# Mutating a nanobody against an mRNA interferase

The target was an mRNA interferase from Butyrivibrio.

Target sequence: MVRRGEIYLADLGAGVGSEQKGERPVIIVQNNKGNKYSPTVSVVPITTKIHKSAGMPTHVLLGKIAGLDMESACMAEQVMTIDKKRLIARIGKLPENVMSRDIAKALNIQLDLKVGKKRNGKD

Starting nanobody, numbered sequentially along the chain: QVQLVESGGGSVQAGGSLRLSCAASGKTDSIALMGWFRQAPGKEREGVAALSIFLGKTYYADSVKGRFTVSLDNAKNTVYLQMNSLKPEDTALYYCAARWTIRKDGLDTSGYDYWGQGTQVTVSA

The predicted pose of the binder on its target:
């Protein structure tokens, strides 16, 4: 069973246009009930082109993490659902504070999530 | 597409050092592995050293371990091969190569999708 916060090497395939492609690390961002029961998983891909991440609110700088010796960032704007068969091997796991604060913030920005916010005005 | 341009080859006496560079351009964010290969006259192309872009794992042929070091500058999309304690048997045309996949041995030529033109290294006795 894959778990939220784990990093896997994944085969993203050939992609189209600006889609992330090839074999690269991804972060599991799906809840663990989905991870247990679904044939698919929601992931965020990782890049080592961290110089492009400056000023990108949907990118999270990760530094060097267990199993990845290269400075890395994740790209929440590239969040996608893939079949679990595309997962090749577990690389490591992110600390919970990175997942719950940094990754969650980047995903909220990408997806424009406003859960629990008070609406302004007379709607 | 990816293009690879090697530089830094030349002639040196045995015991000397050279540093090869391979600049990658194009859609480089898909590259998972970069490596150095060499081919001496009359011999098959062989893997020398390689580096996994995402995992940081390095690969070295037994004949170069302890003498050669592969490294990466991601900002410049450039991989380097530092060659120390060079021997006449290191004389060869050195190629840079890149691939999309990580699962095979990093020194296996059959897995590489992109190749440079090569840079000559000549080590005199």

All structures and binding outcomes described here were computed, not measured.

## Trial 1: G56→K

The predicted affinity of the G56→K variant sank below that of the running best, the starting design. G56, in the binder's CDR2 loop, had only grazed target D69 and M70. The lysine variant could not be placed reliably on the target, so its contacts were unknown. Glycine has no side chain and permits unusual backbone angles, and either property may have mattered.

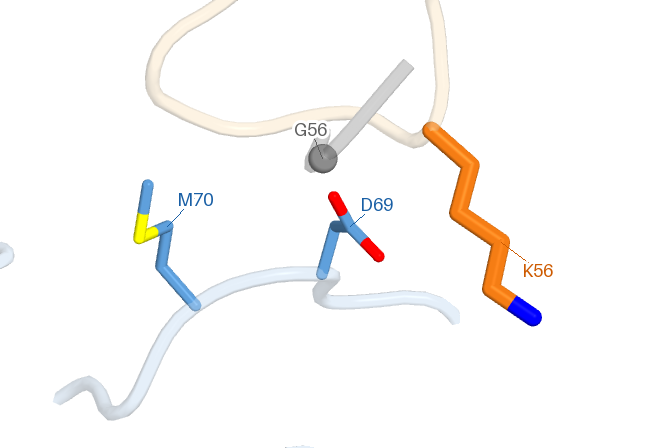
G56→K beside target D69 and M70, with the old side chain in gray, the new one in orange and target residues in blue. Dashes in these pictures mark polar contacts in a single prediction; the text follows the consensus of the predictions, so the two can differ.

## Trial 2: R103→N

Set against the running best, the R103→N variant was predicted to bind more weakly. In CDR3, R103 had formed a salt bridge with target E23 and rested against target I88. No dependable complex emerged for the variant, but asparagine, being short and neutral, probably lacked both the reach and the charge for that role. Arginine stayed.

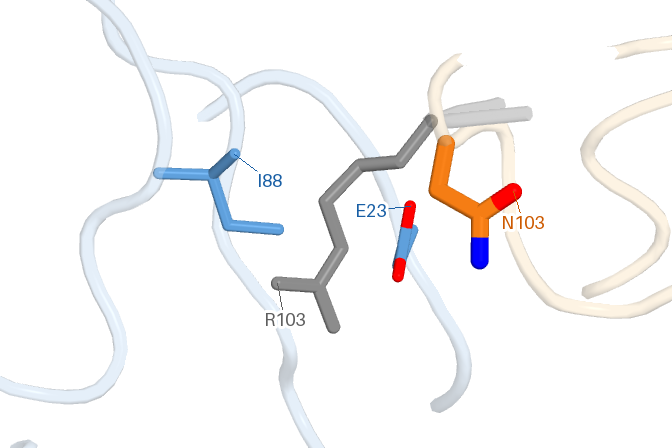
R103→N with target E23 and I88.

## Trial 3: L55→V

The modelled interaction with the target suffered under L55→V, which was dropped. L55 in CDR2 had made a hydrophobic contact with target I91. Valine is also hydrophobic, but it is shorter and branches closer to the backbone. Its placement was uncertain, though the result suggested that shape mattered as well as greasiness.

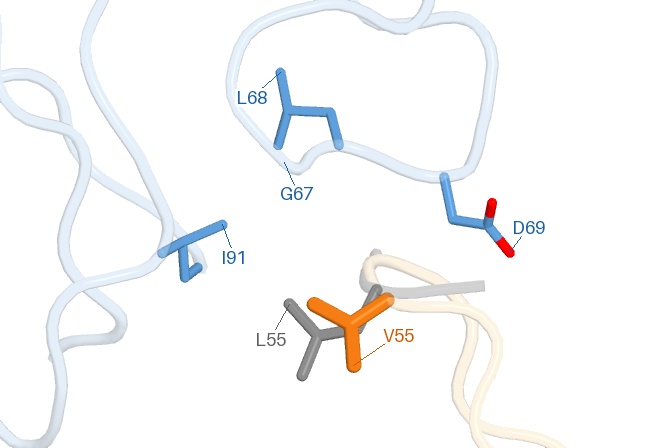
L55→V with target G67, L68, D69 and I91.

## Trial 4: A32→F

Once A32→F was made, the binder was expected to bind the target worse, and alanine was retained. A32 in CDR1 had lain just within reach of target E23. The variant gave no trustworthy bound structure, but an aromatic ring may have crowded this acidic residue, which CDR3 also engaged.

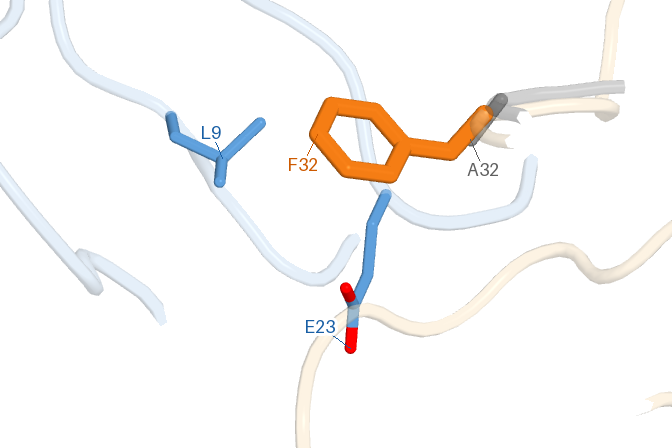
A32→F with target L9 and E23.

## Trial 5: R103→Y

With R103→Y, the binder's computed affinity fell, leaving the running best unchanged. Tyrosine could in principle cover target I88 as arginine had, but it has no positive charge to pair with target E23. Its own contacts were unresolved. Together, the small and large neutral replacements suggested that bulk alone could not stand in for arginine.

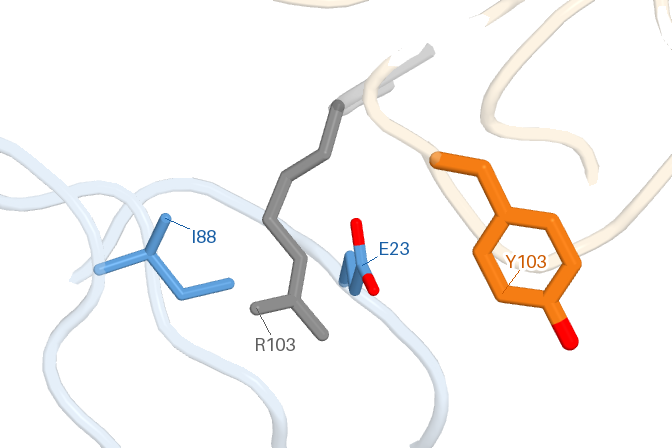
R103→Y with target E23 and I88.

## Trial 6: L55→Q

Following L55→Q, the complex was predicted to be less stable, so leucine remained. Glutamine put a polar amide where a hydrocarbon had leaned on target I91. An amide is costly to bury without hydrogen-bond partners, a plausible explanation that the variant's uncertain geometry could not confirm.

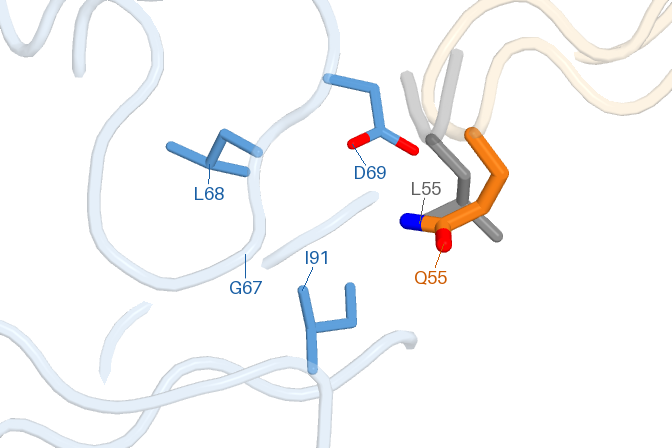
L55→Q with target G67, L68, D69 and I91.

## Trial 7: G56→W

The G56→W variant's modelled affinity dropped below that of the running best, and it was discarded. Glycine's faint contact with target D69 and M70 gave way to a complex with no well-defined arrangement. Tryptophan can pack well against methionine, yet both it and lysine had now fared worse, which pointed to limited room or a backbone preference for glycine.

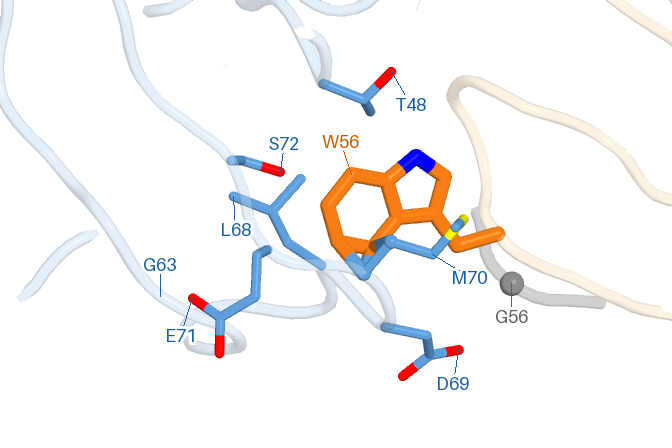
G56→W with nearby target residues, including T48, D69 and M70.

## Trial 8: L55→P

Compared with the running best, the L55→P variant bound more weakly in the prediction and was set aside. Whether anything replaced leucine's contact with target I91 could not be determined. Proline has less reach and restricts the backbone, so it may have distorted CDR2. Like valine and glutamine, it lacked leucine's extended nonpolar side chain.

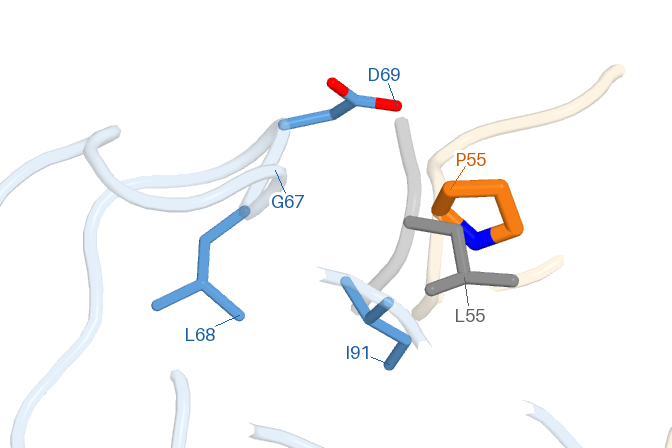
L55→P with target G67, L68, D69 and I91.

## Trial 9: I53→Y

The predicted interaction with the target was essentially unaffected by I53→Y. I53 in CDR2 had only brushed target T48 and M70, and tyrosine did the same. The position apparently had room for a ring but gained nothing from it. The mutation was not carried forward.

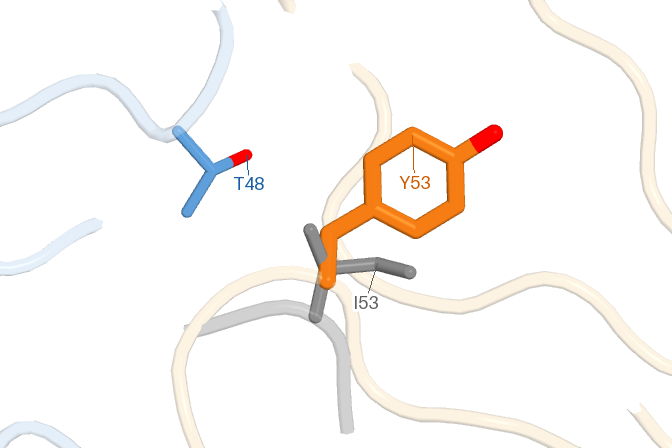
I53→Y with target T48.

## Trial 10: A32→L

With A32→L in place, the binder was expected to hold the target less well, and the starting design remained the running best. Alanine had made marginal contact with target E23, while the leucine variant had no reliable docking position. Since phenylalanine had also lost ground, added hydrophobic bulk seemed ill suited to this spot beside a charged residue.

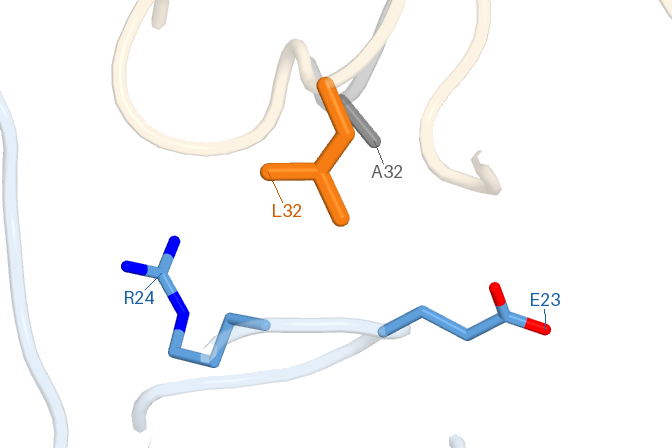
A32→L with target E23 and R24.

## Trial 11: W100→Y

With W100→Y, the predicted affinity rose, and the variant became the running best. W100 in CDR3 had made a backbone-to-backbone hydrogen bond with target E23. Tyrosine preserved that bond and also settled against target K21, perhaps because its smaller ring fitted better along the lysine's hydrocarbon stem.

Elsewhere, binder S30 gained a hydrogen bond to the backbone of target K21, while binder F54 and L55 lost their packing against target T48 and I91, respectively. Closer engagement of K21 seemed to outweigh those losses.

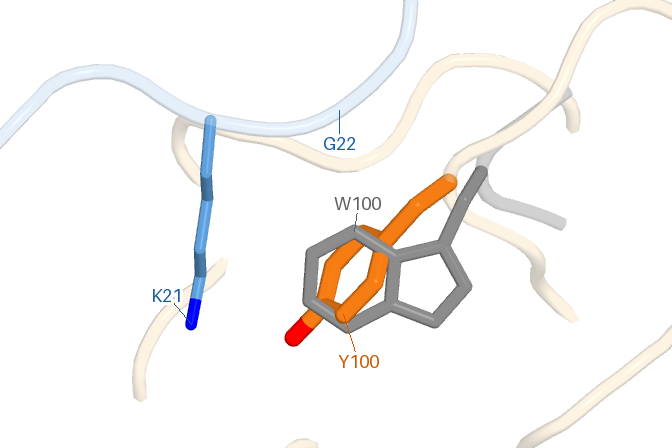
W100→Y with target K21 and G22.

## Trial 12: I53→L

Following I53→L, the modelled complex was more stable, and the mutation joined W100→Y in the running best. Isoleucine had skimmed target T48 and M70, whereas L53 formed a hydrogen bond to T48 through its backbone. Leucine's side chain cannot hydrogen-bond, so its effect was probably indirect: moving the branch point outward may have let the loop sit differently. Binder S30 also gained a hydrogen bond to target R24, as the backbone of binder D29 lost its own.

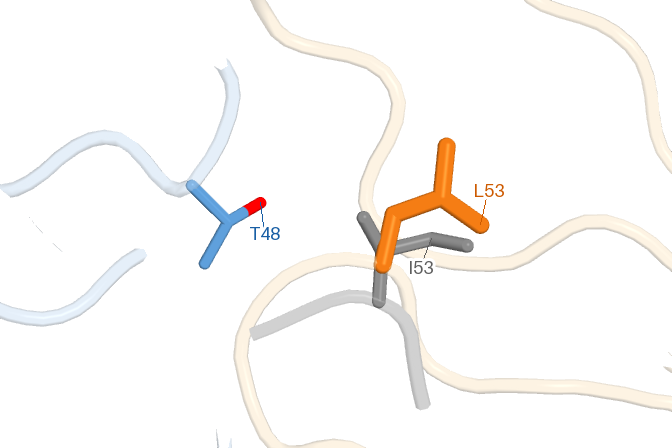
I53→L with target T48.

## Trial 13: I102→P

The I102→P variant's computed affinity sank far below that of the running best, and isoleucine was kept. I102 in CDR3 had nestled against target L9 and E23, with its backbone hydrogen-bonded to E23. No credible binding arrangement was found for the variant. Proline lacks a backbone NH and stiffens a loop, so it may have disrupted hydrogen bonding and packing together.

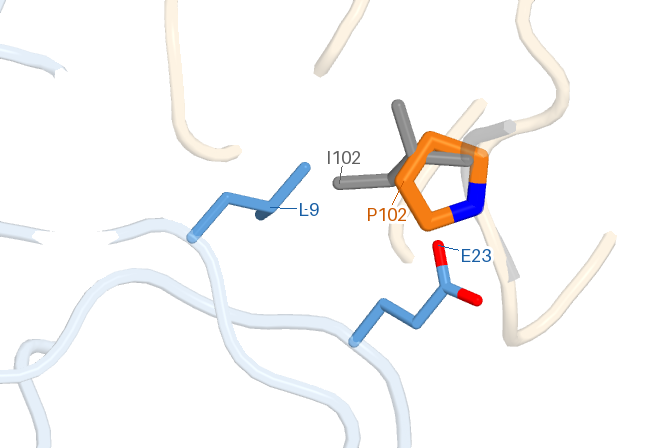
I102→P with target L9 and E23.

## Trial 14: F54→Y

Relative to the running best, the F54→Y variant was predicted to bind far more weakly, and it was rejected. F54 in CDR2 had lain against target R24 and P25. Tyrosine kept those contacts, hydrogen-bonded to R24 and reached target T48. Meanwhile, the backbone of binder D29 replaced binder S30 as a partner for R24, and binder I102 lost its packing against target E23.

These changes did not readily explain so large a loss. The cost of stripping water from the added hydroxyl was one possibility.

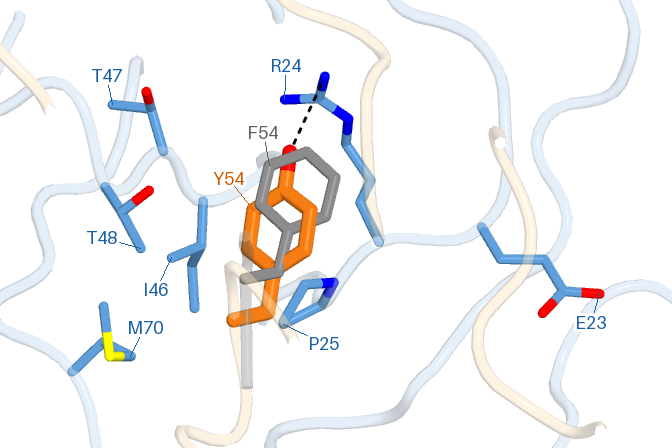
F54→Y with nearby target residues, including R24, P25, I46 and T48.

## Trial 15: K27→D

The computed interaction with the target benefited from K27→D, which was added to the running best. K27 in CDR1 had hovered at the edge of target G17 and K21, placing like charges near each other. Aspartate formed a salt bridge with K21, plausibly turning repulsion into attraction. The gain came even though binder S30 lost its hydrogen bonds to target R24 and the K21 backbone, and binder Y100 no longer rested on K21.

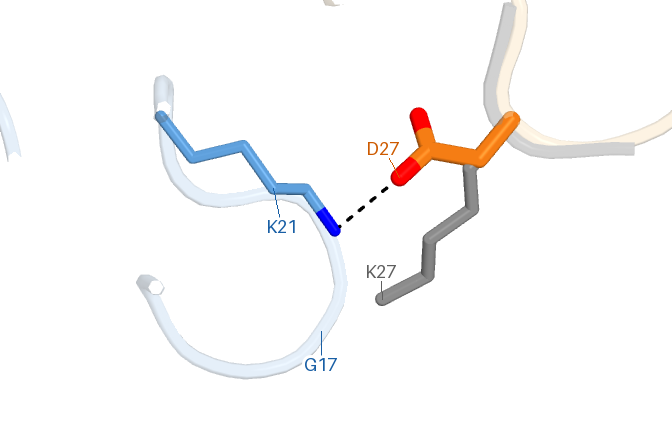
K27→D with target G17 and K21.

## Trial 16: R103→K

Once R103→K was made, the binder was expected to bind worse, so arginine was retained. In the running best, R103 formed salt bridges with target D11 and E23, hydrogen-bonded to E23 through its backbone, and lay against target E23 and I88. Lysine held no lasting contact with the target, and binder I102 lost its packing on E23. Positive charge alone thus seemed insufficient. Arginine's longer reach and broad, flat guanidinium group probably suited the two acidic residues better.

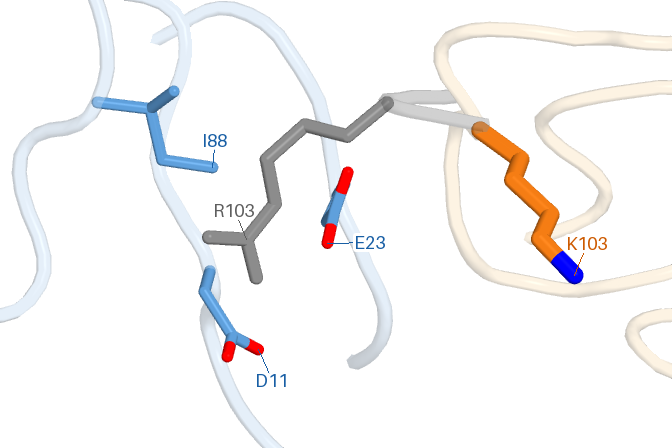
R103→K with target D11, E23 and I88.

## The final design: K27→D/I53→L/W100→Y

The overall best design carried K27→D/I53→L/W100→Y. It was predicted to bind far better than the starting nanobody, and its interface was modelled with confidence.

Final sequence: QVQLVESGGGSVQAGGSLRLSCAASGDTDSIALMGWFRQAPGKEREGVAALSLFLGKTYYADSVKGRFTVSLDNAKNTVYLQMNSLKPEDTALYYCAARYTIRKDGLDTSGYDYWGQGTQVTVSA

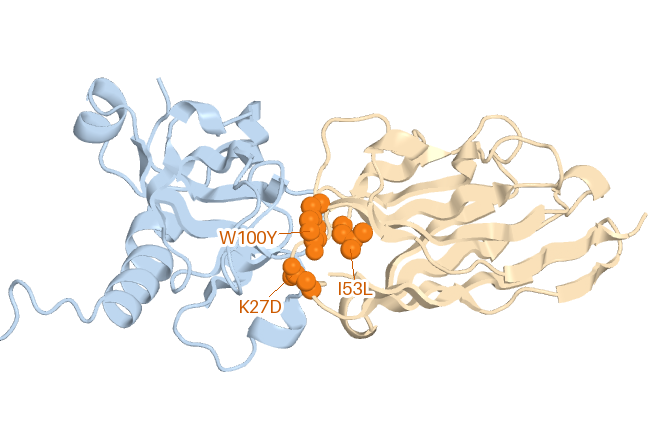
The whole final complex, with the target in pale blue, the binder in pale orange and the side chains of K27→D/I53→L/W100→Y as orange spheres.

## What the predictions favored against this target

The predictions favored a CDR3 gathered around target E23, which binder residues 100 to 103 all contacted, partly through backbone hydrogen bonds. Tyrosine was preferred to tryptophan at position 100, and isoleucine at 102 supplied a hydrophobic partner for target L9. Arginine at 103, spanning target D11, E23 and I88, outperformed every replacement tried.

In CDR1, the predictions favored an acidic residue at 27 opposite target K21, against which binder S30 also lay. In CDR2, they favored leucine at 53, with its backbone bonded to target T48, and phenylalanine at 54 against target R24 and P25. The binder's framework contributed too: N74 hydrogen-bonded to target T48 and K49, N77 bonded to K49, and A75 rested on target H51. Those framework positions were never varied, so their preferences remained unknown.

The changes most strongly disfavored were proline at binder position 102 and tyrosine at 54. The predictions also argued against large side chains at 32 and 56, and against even a charge-preserving lysine at 103. Leucine was the safest residue tried at 55, although it was tested only in the starting design, before its contact with target I91 was lost.